Side-chain changes in a nanobody directed at a DUF4145 protein

The target is a DUF4145 domain-containing protein from Streptomyces, possibly a single domain of it: MLIARSAQEAHLYMDLRACACGAAGFDRQHRLEERNGALVSVYEGVCPACGTTRVFEFTLSDDRPPEPPAFGGAEPSRVLDPGEFLWVADQVSTESGLRLLSAPLAEHRAIGAATAYAIAALEEVAKFLPEHADRVPEDRFTSRLGQEMYAKDPTRFTRQDITAALELKRRIAAGTRQFGTQQG

The starting nanobody, numbered sequentially rather than by an antibody scheme, is: QVQLVESGGGSVQAGGSLRLSCAASGQIGSIGYMGWFRQAPGKEREGVAALEWYYGNTYYADSVKGRFTVSLDNAKNTVYLQMNSLKPEDTALYYCAALVLEEDEDEEEPLKNYWGQGTQVTVSA

Computed backbone of the complex, before any changes:
Amino acid sequence: MLIARSAQEAHLYMDLRACACGAAGFDRQHRLEERNGALVSVYEGVCPACGTTRVFEFTLSDDRPPEPPAFGGAEPSRVLDPGEFLWVADQVSTESGLRLLSAPLAEHRAIGAATAYAIAALEEVAKFLPEHADRVPEDRFTSRLGQEMYAKDPTRFTRQDITAALELKRRIAAGTRQFGTQQG
Amino acid sequence: QVQLVESGGGSVQAGGSLRLSCAASGQIGSIGYMGWFRQAPGKEREGVAALEWYYGNTYYADSVKGRFTVSLDNAKNTVYLQMNSLKPEDTALYYCAALVLEEDEDEEEPLKNYWGQGTQVTVSA
């Protein structure tokens, strides 16, 4: 049913799905189950706010998962839409920007990791571009959050804007490696 | 090179409002992020809010969420911090800062930060 390309993708999917009570996040334990000859990844825990049991099940991909922070291989996500990936990229990069402005050099490596995560999320948005298209088709936005992101600014999902956003984030990431080598 | 000039600080009663301004000049096209920071006497400087220059995305510290708003006026290259429902614990010297992406491949600091001189905010009980 749900197909996850990686643990990182499964965790992002679950993090973007609030409990019915409105609480975000929950501590979860992972197990593998075999069903009809296929492996199913099961995440189970309880909501910290209301105590409701939360369970998510994913069919495992045949492909070897990529190294973190990558979410998957060349094919686009089947469980997250391009607006959800753009949203998390925006959140992570803006928070890390504030941290970069004043962080001591010892913290720059951790901040650089957050920038790499934002880049990986933007790379996922790019996978939704058809080979000969100038923008991500509107029918790819299947979540409430993704549809809100699209409605807010559809130009963010053009080939031109995705390319420019990636270039910017990659320049920031390159800079954080330089910060990590200096003593202040 | 980027220069930052803050203004708008002052004294206000608890519950009041102030609006700080940070005018940016120079190579502003190279700015990636702008941020507001504050430092109270005897305390460490803390981040208050950030704005991503190109897309306008914002981030706020938990202590100010819902009370403070950061915004950008592109025509004036000025970032604002609107501070509402002020409390005595908001009393501090407020600084704006910019994270700039340097273009030189030989540059040892490809990301460089610039700071304003600060503006005092005093909130009386």
């Amino acid at each position: 049913m749900l197909i996850a390309r990686s643990a990182q993708e499964a965790h992002l999917y679950m993090d973007l799905r609030a409990c019915a009570c409105g609480a975000a996040g929950f501590d979860r334990q992972h197990r593998l189950e075999e069903r009809n000859g296929a492996l199913v990844s099961v995440y189970e825990g309880v909501c910290p706010a209301c105590g409701t049991t939360r369970v998510f099940e994913f069919t495992l991909s045949d492909d070897r998962p990529p190294e973190p922070p990558a979410f998957g291989g060349a094919e686009p996500s089947r469980v997250l839409d391009p607006g959800e990936f753009l949203w998390v990229a925006d959140q992570v990069s803006t928070e890390s920007g504030l941290r970069l402005l004043s962080a001591p050099l010892a913290e720059h490596r951790a901040i650089g990791a957050a920038t790499a995560y934002a880049i990986a999320a933007l790379e996922e948005v790019a996978k939704f571009l058809p080979e000969h298209a100038d923008r991500v088709p509107e029918d790819r936005f299947t979540s409430r959050l993704g549809q809100e992101m699209y409605a807010k600014d559809p130009t963010r999902f053009t080939r031109q804007d995705i390319t420019a956003a990636l270039e910017l984030k990659r320049r920031i990431a390159a800079g954080t490696r330089q910060f990590g080598t200096q003593q202040g | 090179q980027v220069q930052l000039v803050e203004s708008g600080g002052g004294s206000v009663q608890a519950g009041g409002s102030l609006r700080l301004s940070c005018a940016a000049s120079g190579q502003i096209g190279s700015i990636g992020y702008m941020g507001w920071f504050r430092q109270a006497p005897g305390k460490e400087r803390e981040g208050v809010a950030a704005l991503e220059w190109y897309y306008g995305n914002t981030y706020y510290a938990d202590s100010v969420k819902g009370r403070f708003t950061v915004s950008l006026d592109n025509a004036k290259n000025t970032v604002y911090l609107q501070m509402n429902s002020l409390k005595p614990e908001d009393t501090a010297l407020y600084y704006c800062a910019a994270l700039v992406l340097e273009e030189d491949e030989d540059e040892e600091e490809p990301l460089k930060n610039y700071w304003g001189q600060g503006t005092q905010v005093t909130v009386s009980a």

All structures and binding outcomes here are computed predictions, and none has been measured.

The first trial assesses isoleucine in place of the binder's Thr58, in CDR2, and methionine in place of Leu111, in CDR3; the variant is predicted to fall far short of the parent, meaning the best design so far. Both new residues keep the old contacts: position 58 grazes the target's Thr94, and position 111 lies against its Ile172, Gly175 and Phe179. Elsewhere, the binder's Tyr33 stops packing against target Ser93, and its Glu103 loses a salt bridge to target Arg171, although its Glu102 backbone gains a hydrogen bond to that arginine. Neither change can be blamed individually, and both are discarded.

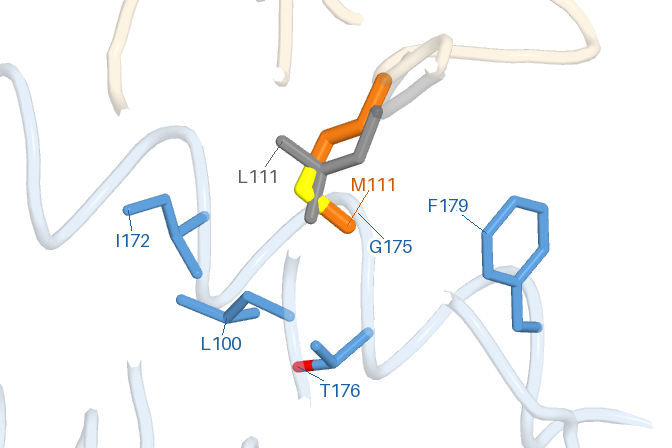
Methionine in place of Leu111 near target Ile172, Gly175 and Phe179, with the old side chain gray, the new one orange and target residues blue. Throughout, dashed lines are the polar contacts of just the one model drawn; the text counts only contacts that most of the models share.

With threonine in place of Glu103 in CDR3, predicted affinity is maintained. The glutamate forms a salt bridge with the target's Arg171, whereas the short, neutral threonine hardly reaches it. The ion pair therefore seems dispensable, as exposed ones often are when water competes for both charges. The parent stays.

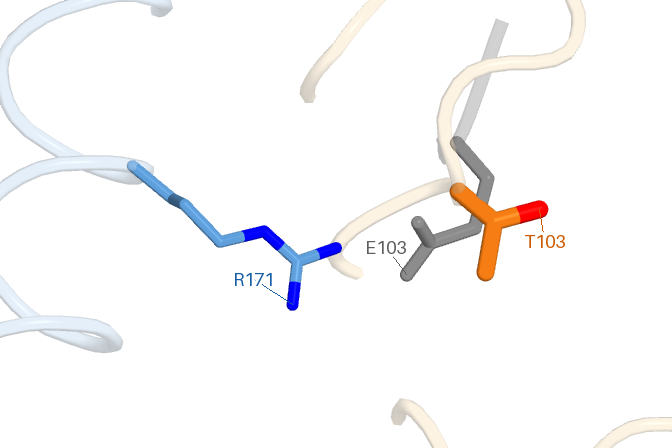
Threonine in place of Glu103, beside target Arg171.

As a result of serine in place of Tyr59 in CDR2 and histidine in place of Leu111, computed affinity decreases sharply. In the parent, the tyrosine covers the target's Thr94, Glu95 and Leu98 and hydrogen-bonds to Glu95, while the leucine fills a nonpolar patch. The variant has no reliable modelled placement. Removing a ring and introducing a polar one could each be costly, and neither change is kept.

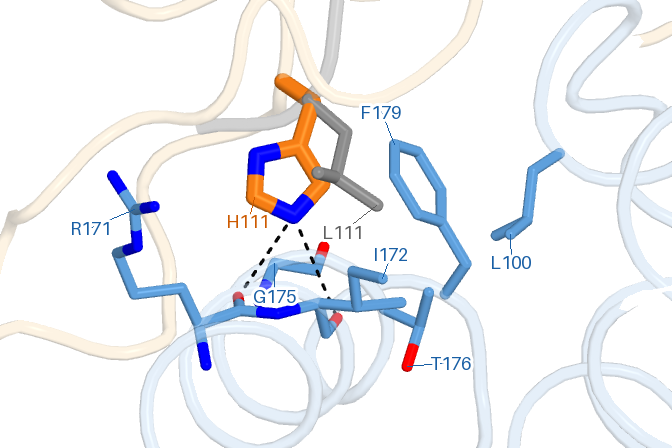
Histidine in place of Leu111, near target Ile172, Gly175 and Phe179.

When CDR2 carries phenylalanine in place of Tyr55 and arginine in place of Thr58, the binder's hold is expected to loosen. The ring at 55, now without its hydroxyl, leaves the target's Arg156 for Asp161 and Ala164 while staying against Ala165. Arg58 only brushes target Thr94, and the binder's Tyr59 no longer packs against target Glu95. A shift of the loop may be responsible, and the pair is dropped.

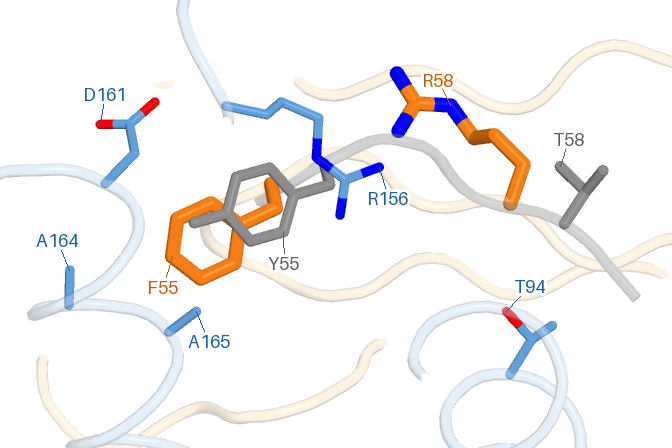
Phenylalanine in place of Tyr55 and arginine in place of Thr58, with target Thr94, Arg156, Asp161 and Ala165.

On introducing valine in place of Gly32 in CDR1 and asparagine in place of Glu109 in CDR3, predicted binding goes up greatly. Glycine has no lasting contact, but valine rests against the target's Ile172, which the binder's Leu101 now leaves along with target Leu168. Position 109 trades a glancing contact with target Gln182 for equally light ones with Gly175, Gln178 and Phe179. Pairing valine with isoleucine buries nonpolar surface and is a plausible source of the gain, though removing the charge at 109 may also matter. Both changes enter the parent.

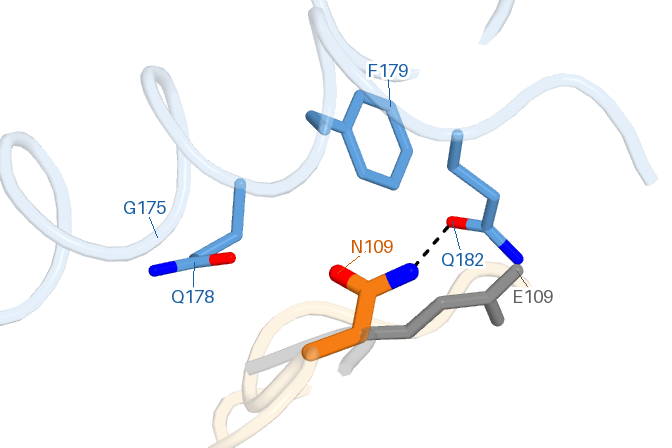
Asparagine in place of Glu109, near target Gly175, Gln178, Phe179 and Gln182.

The next trial assesses tyrosine in place of Glu108 in CDR3, and the modelled binder performs like the parent. The glutamate only skims the target's Gln178, and the tyrosine finds no regular partner. A large ring presumably offers little without a surface to cover, and it is not adopted.

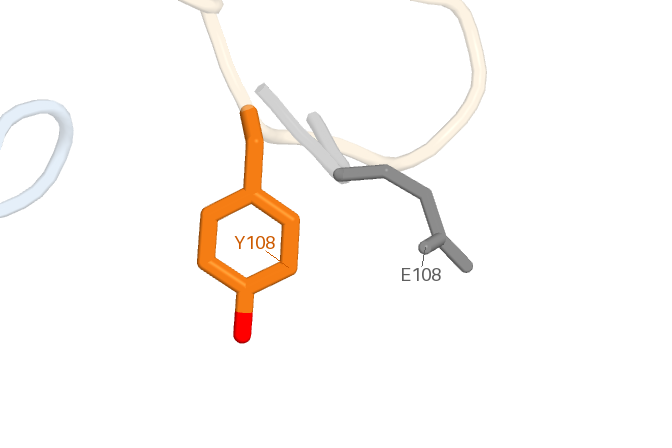
Tyrosine in place of Glu108, with the old binder laid onto the new pose and no target residue near enough to draw.

With glutamate in place of Tyr55 and phenylalanine in place of Leu99 in CDR3, predicted affinity is much worse. The parent's Tyr55 lies against the target's Arg156, and its Leu99 meets the target's Leu100 and Leu101. The variant cannot be positioned with confidence. Glutamate could in principle pair with arginine, but it gives up the ring's broad surface, while phenylalanine may crowd the leucines. Both are set aside.

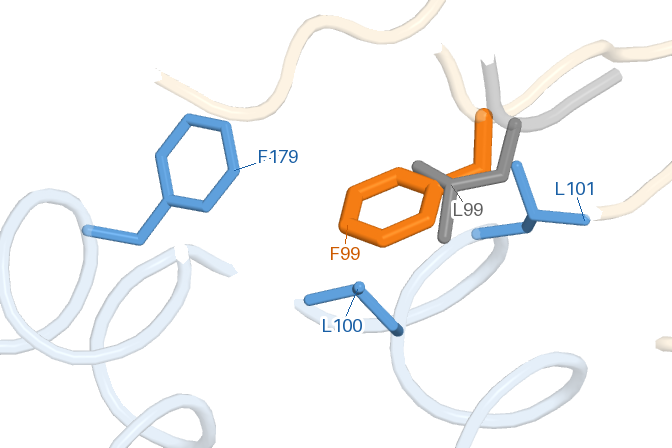
Phenylalanine in place of Leu99, with target Leu100, Leu101 and Phe179.

As a result of arginine in place of Asn57 and serine in place of Thr58, both in CDR2, computed affinity falls steeply. Asn57 sits against the target's Asp90 and hydrogen-bonds to it, while Thr58 is peripheral. No dependable complex emerges for the variant. Arginine complements aspartate in charge, but may be too long for a site that asparagine already reaches; the serine's share is unknown. The parent is unchanged.

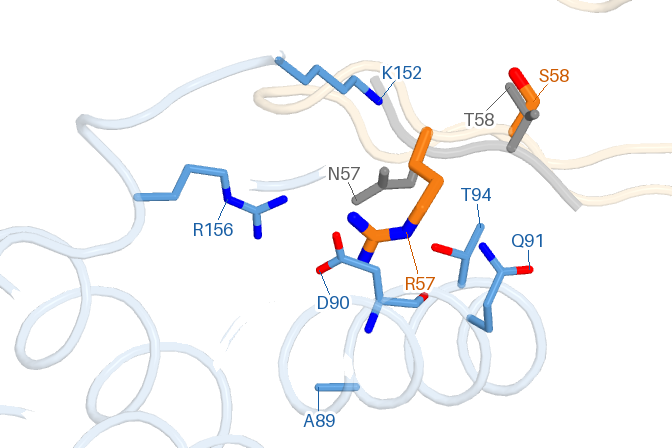
Arginine in place of Asn57 and serine in place of Thr58, laid onto the parent's pose near target Asp90 and Thr94.

Given histidine in place of Tyr55 and phenylalanine in place of Leu99, the binder's hold is expected to loosen greatly. Again the model cannot settle on a pose, so the fate of the contacts with the target's Arg156 and leucine pair is unclear. Phe99 is common to two such results, which casts suspicion on its bulk, but both variants also lack Tyr55. Neither change is retained.

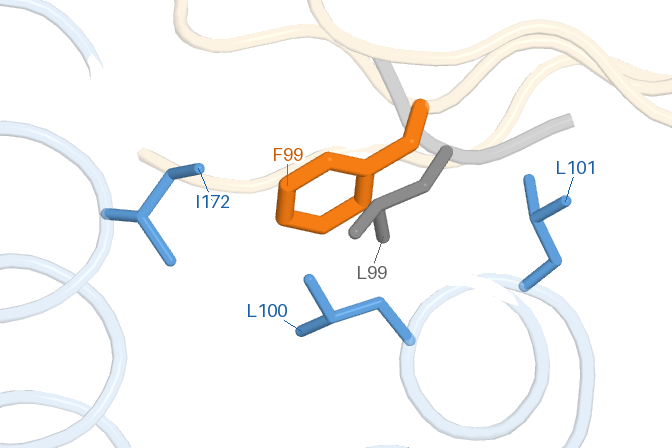
Phenylalanine in place of Leu99, with target Leu100, Leu101 and Ile172.

For tyrosine in place of Asn57 and tryptophan in place of Leu111, predicted binding goes far down. The parent has Asn57 bonded to the target's Asp90 and Leu111 against its Gly175, Thr176 and Phe179; the variant's placement is uncertain. Large rings may not fit at either site, though this pair cannot show which matters, and it is discarded.

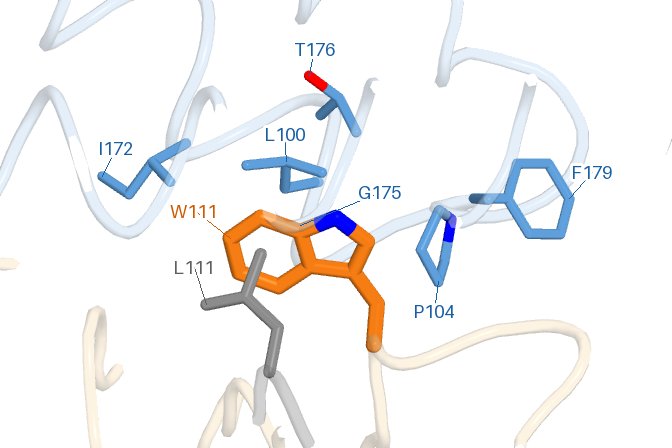
Tryptophan in place of Leu111, near target Gly175, Thr176 and Phe179.

Assessed with aspartate in place of Tyr59 and serine in place of Asn113 in CDR3, the binder is predicted to underperform the parent. Aspartate keeps contact with the target's Thr94 but loses Leu98 and Glu95, including the hydrogen bond, and its charge is ill suited to a neighboring glutamate. Ser113 only grazes the target's Leu101, whose backbone the asparagine hydrogen-bonds to. The pair is not carried forward.

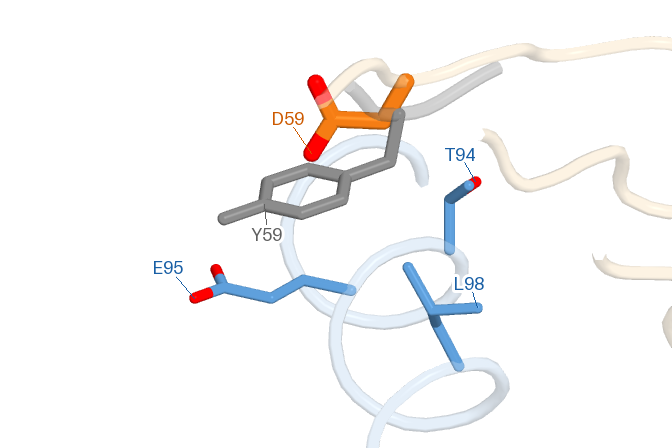
Aspartate in place of Tyr59, with target Thr94, Glu95 and Leu98.

With serine in place of Asn113 alone, predicted affinity improves. Here the smaller side chain preserves the hydrogen bond to the backbone of target Leu101. The binder's Tyr55 also gains a hydrogen bond to the backbone of target Ala165, and its Asn109 settles against target Leu105. Serine may let the surfaces seat more comfortably, and it joins the parent. This result points to Asp59 as the liability in the preceding trial.

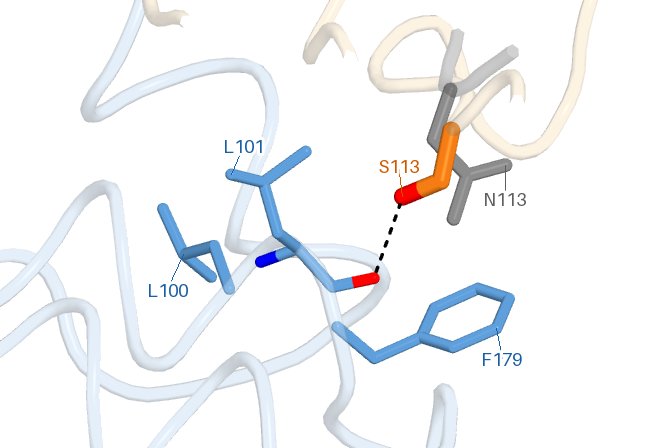
Serine in place of Asn113, with target Leu100, Leu101 and Phe179.

Following the introduction of serine in place of Glu102 in CDR3, computed affinity holds. The glutamate has no persistent contact, and serine merely brushes the target's Arg171. The binder's Tyr54 gains packing against target Leu168, while its Tyr55 loses the bond to Ala165. Position 102 appears to contribute little, and the parent stays.

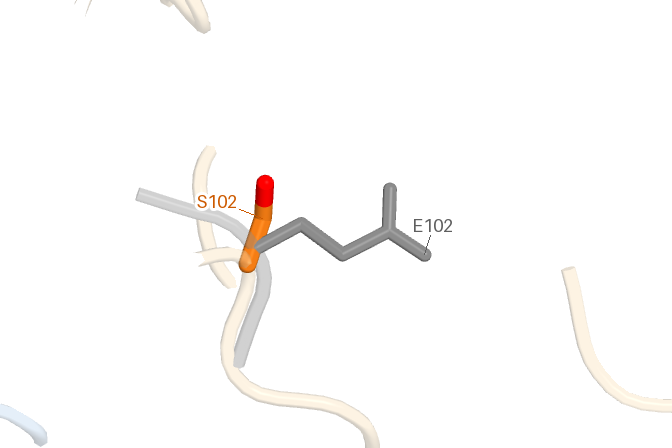
Serine in place of Glu102, with no target residue near enough to draw.

Provided with tyrosine in place of Met34 in CDR1, the binder is expected to keep much the same grip. Either residue only just touches the target's Leu101, probably because this position usually faces into the nanobody's core. Among the small shifts elsewhere, the binder's Tyr55 moves its hydrogen bond from the backbone of target Ala165 to that of Asp161. Methionine is kept.

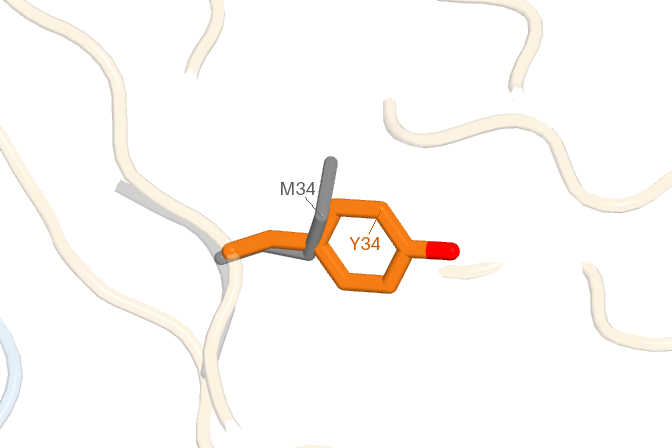
Tyrosine in place of Met34, with no target residue near enough to draw.

For aspartate in place of Glu52 in CDR2, predicted binding stays put. Glutamate forms a salt bridge with the target's Lys169 but also sits close to the like charge of Asp90. The shorter aspartate gives up both, so lost attraction and relieved repulsion may cancel. The hydrogen bonds from the binder's Tyr55 and Ser113 disappear too, suggesting that neither is essential. Glutamate remains.

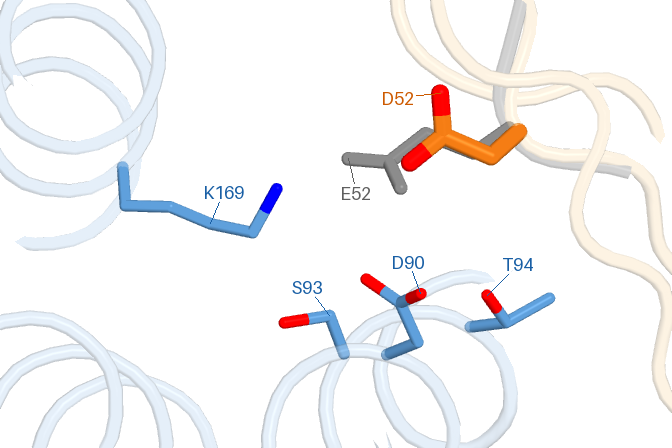
Aspartate in place of Glu52, with target Asp90, Thr94 and Lys169.

Assessed with asparagine in place of Ala50 in CDR2 and tyrosine in place of Ser113, the modelled binder does far worse than the parent. Asn50 retains alanine's contact with the target's Leu98 and adds a hydrogen bond to the Thr94 backbone. Tyr113 switches its backbone partner from target Leu101 to Leu100 and packs against both and Phe179. However, the binder's Val32 parts from target Ile172, and its Tyr33 from target Thr94. The larger residues may make local contacts at the expense of the overall fit, and both are dropped.

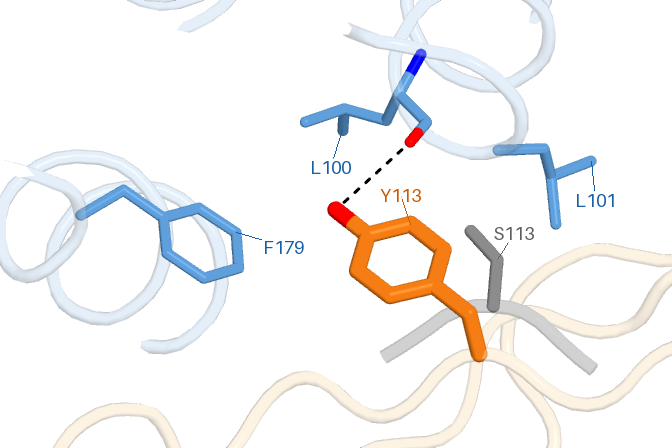
Tyrosine in place of Ser113, with target Leu100, Leu101 and Phe179.

With arginine in place of Glu52 and methionine in place of Ala97 in CDR3, predicted affinity worsens greatly. The parent's Glu52 pairs with the target's Lys169, and its small Ala97 lies against the target's Leu101. The variant yields no trustworthy pose. Arginine might attract Asp90 but repel Lys169, and methionine may lack room. The causes cannot be separated, and neither change is kept.

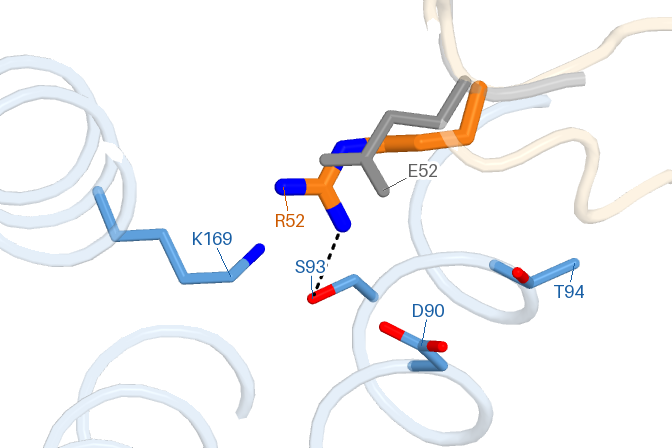
Arginine in place of Glu52, with target Asp90, Thr94 and Lys169.

As a result of arginine in place of Pro110 in CDR3, computed affinity is essentially unchanged. Proline rests against the target's Gly175, whereas arginine makes no consistent contact. The binder's Asn109 hydrogen-bonds to target Arg171 as Glu103 loses its salt bridge there, and the binder's Leu101 regains target Ile172. The loop seems able to exchange one set of contacts for another, and the parent stands.

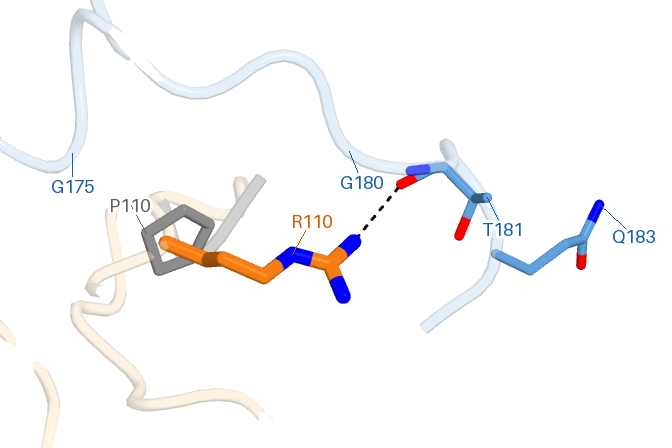
Arginine in place of Pro110, near target Gly175, Gly180, Thr181 and Gln183.

The best design carries Val32, Asn109 and Ser113, has a confidently modelled interface, and is predicted to bind far better than the starting nanobody: QVQLVESGGGSVQAGGSLRLSCAASGQIGSIVYMGWFRQAPGKEREGVAALEWYYGNTYYADSVKGRFTVSLDNAKNTVYLQMNSLKPEDTALYYCAALVLEEDEDEENPLKSYWGQGTQVTVSA

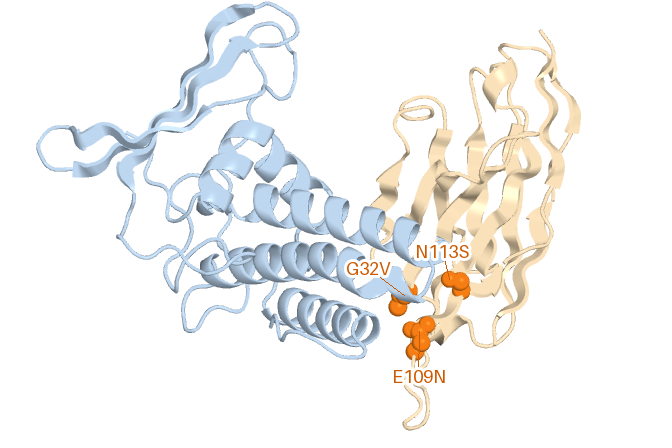
The whole final complex, with the target pale blue, the binder pale orange and side chains that differ from the start as orange spheres.

The predictions favor a binder that covers the target's helical surface with closely fitted side chains. Along target residues 90 to 102, the binder uses aromatic rings at 33, 37, 59 and 115, alanines at 50 and 97, and leucine at 99. Tyr59 is the best supported of these, spanning target Thr94, Glu95 and Leu98. Compact polar residues suit the hydrogen-bonding sites, with Asn57 at target Asp90 and Ser113 at the backbone of target Leu101. Across the interface, the favored design has Tyr55 against target Arg156 and Ala165, Val32 against target Ile172, and Leu111 against target Gly175 and Thr176. Neutral Asn109 shares the credit for the largest predicted gain with Val32.

The predictions discourage a small or acidic residue at binder position 59, replacement of Tyr55, Thr58 or Leu111, and added bulk at 50, 52, 57, 97, 99 or 113, although all these warnings come from paired changes. Single changes at 34, 102, 103, 108 and 110, or a shorter acid at 52, make little computed difference. For this target, the models appear to reward nonpolar fit and modest side-chain size more than salt bridges or extra contacts.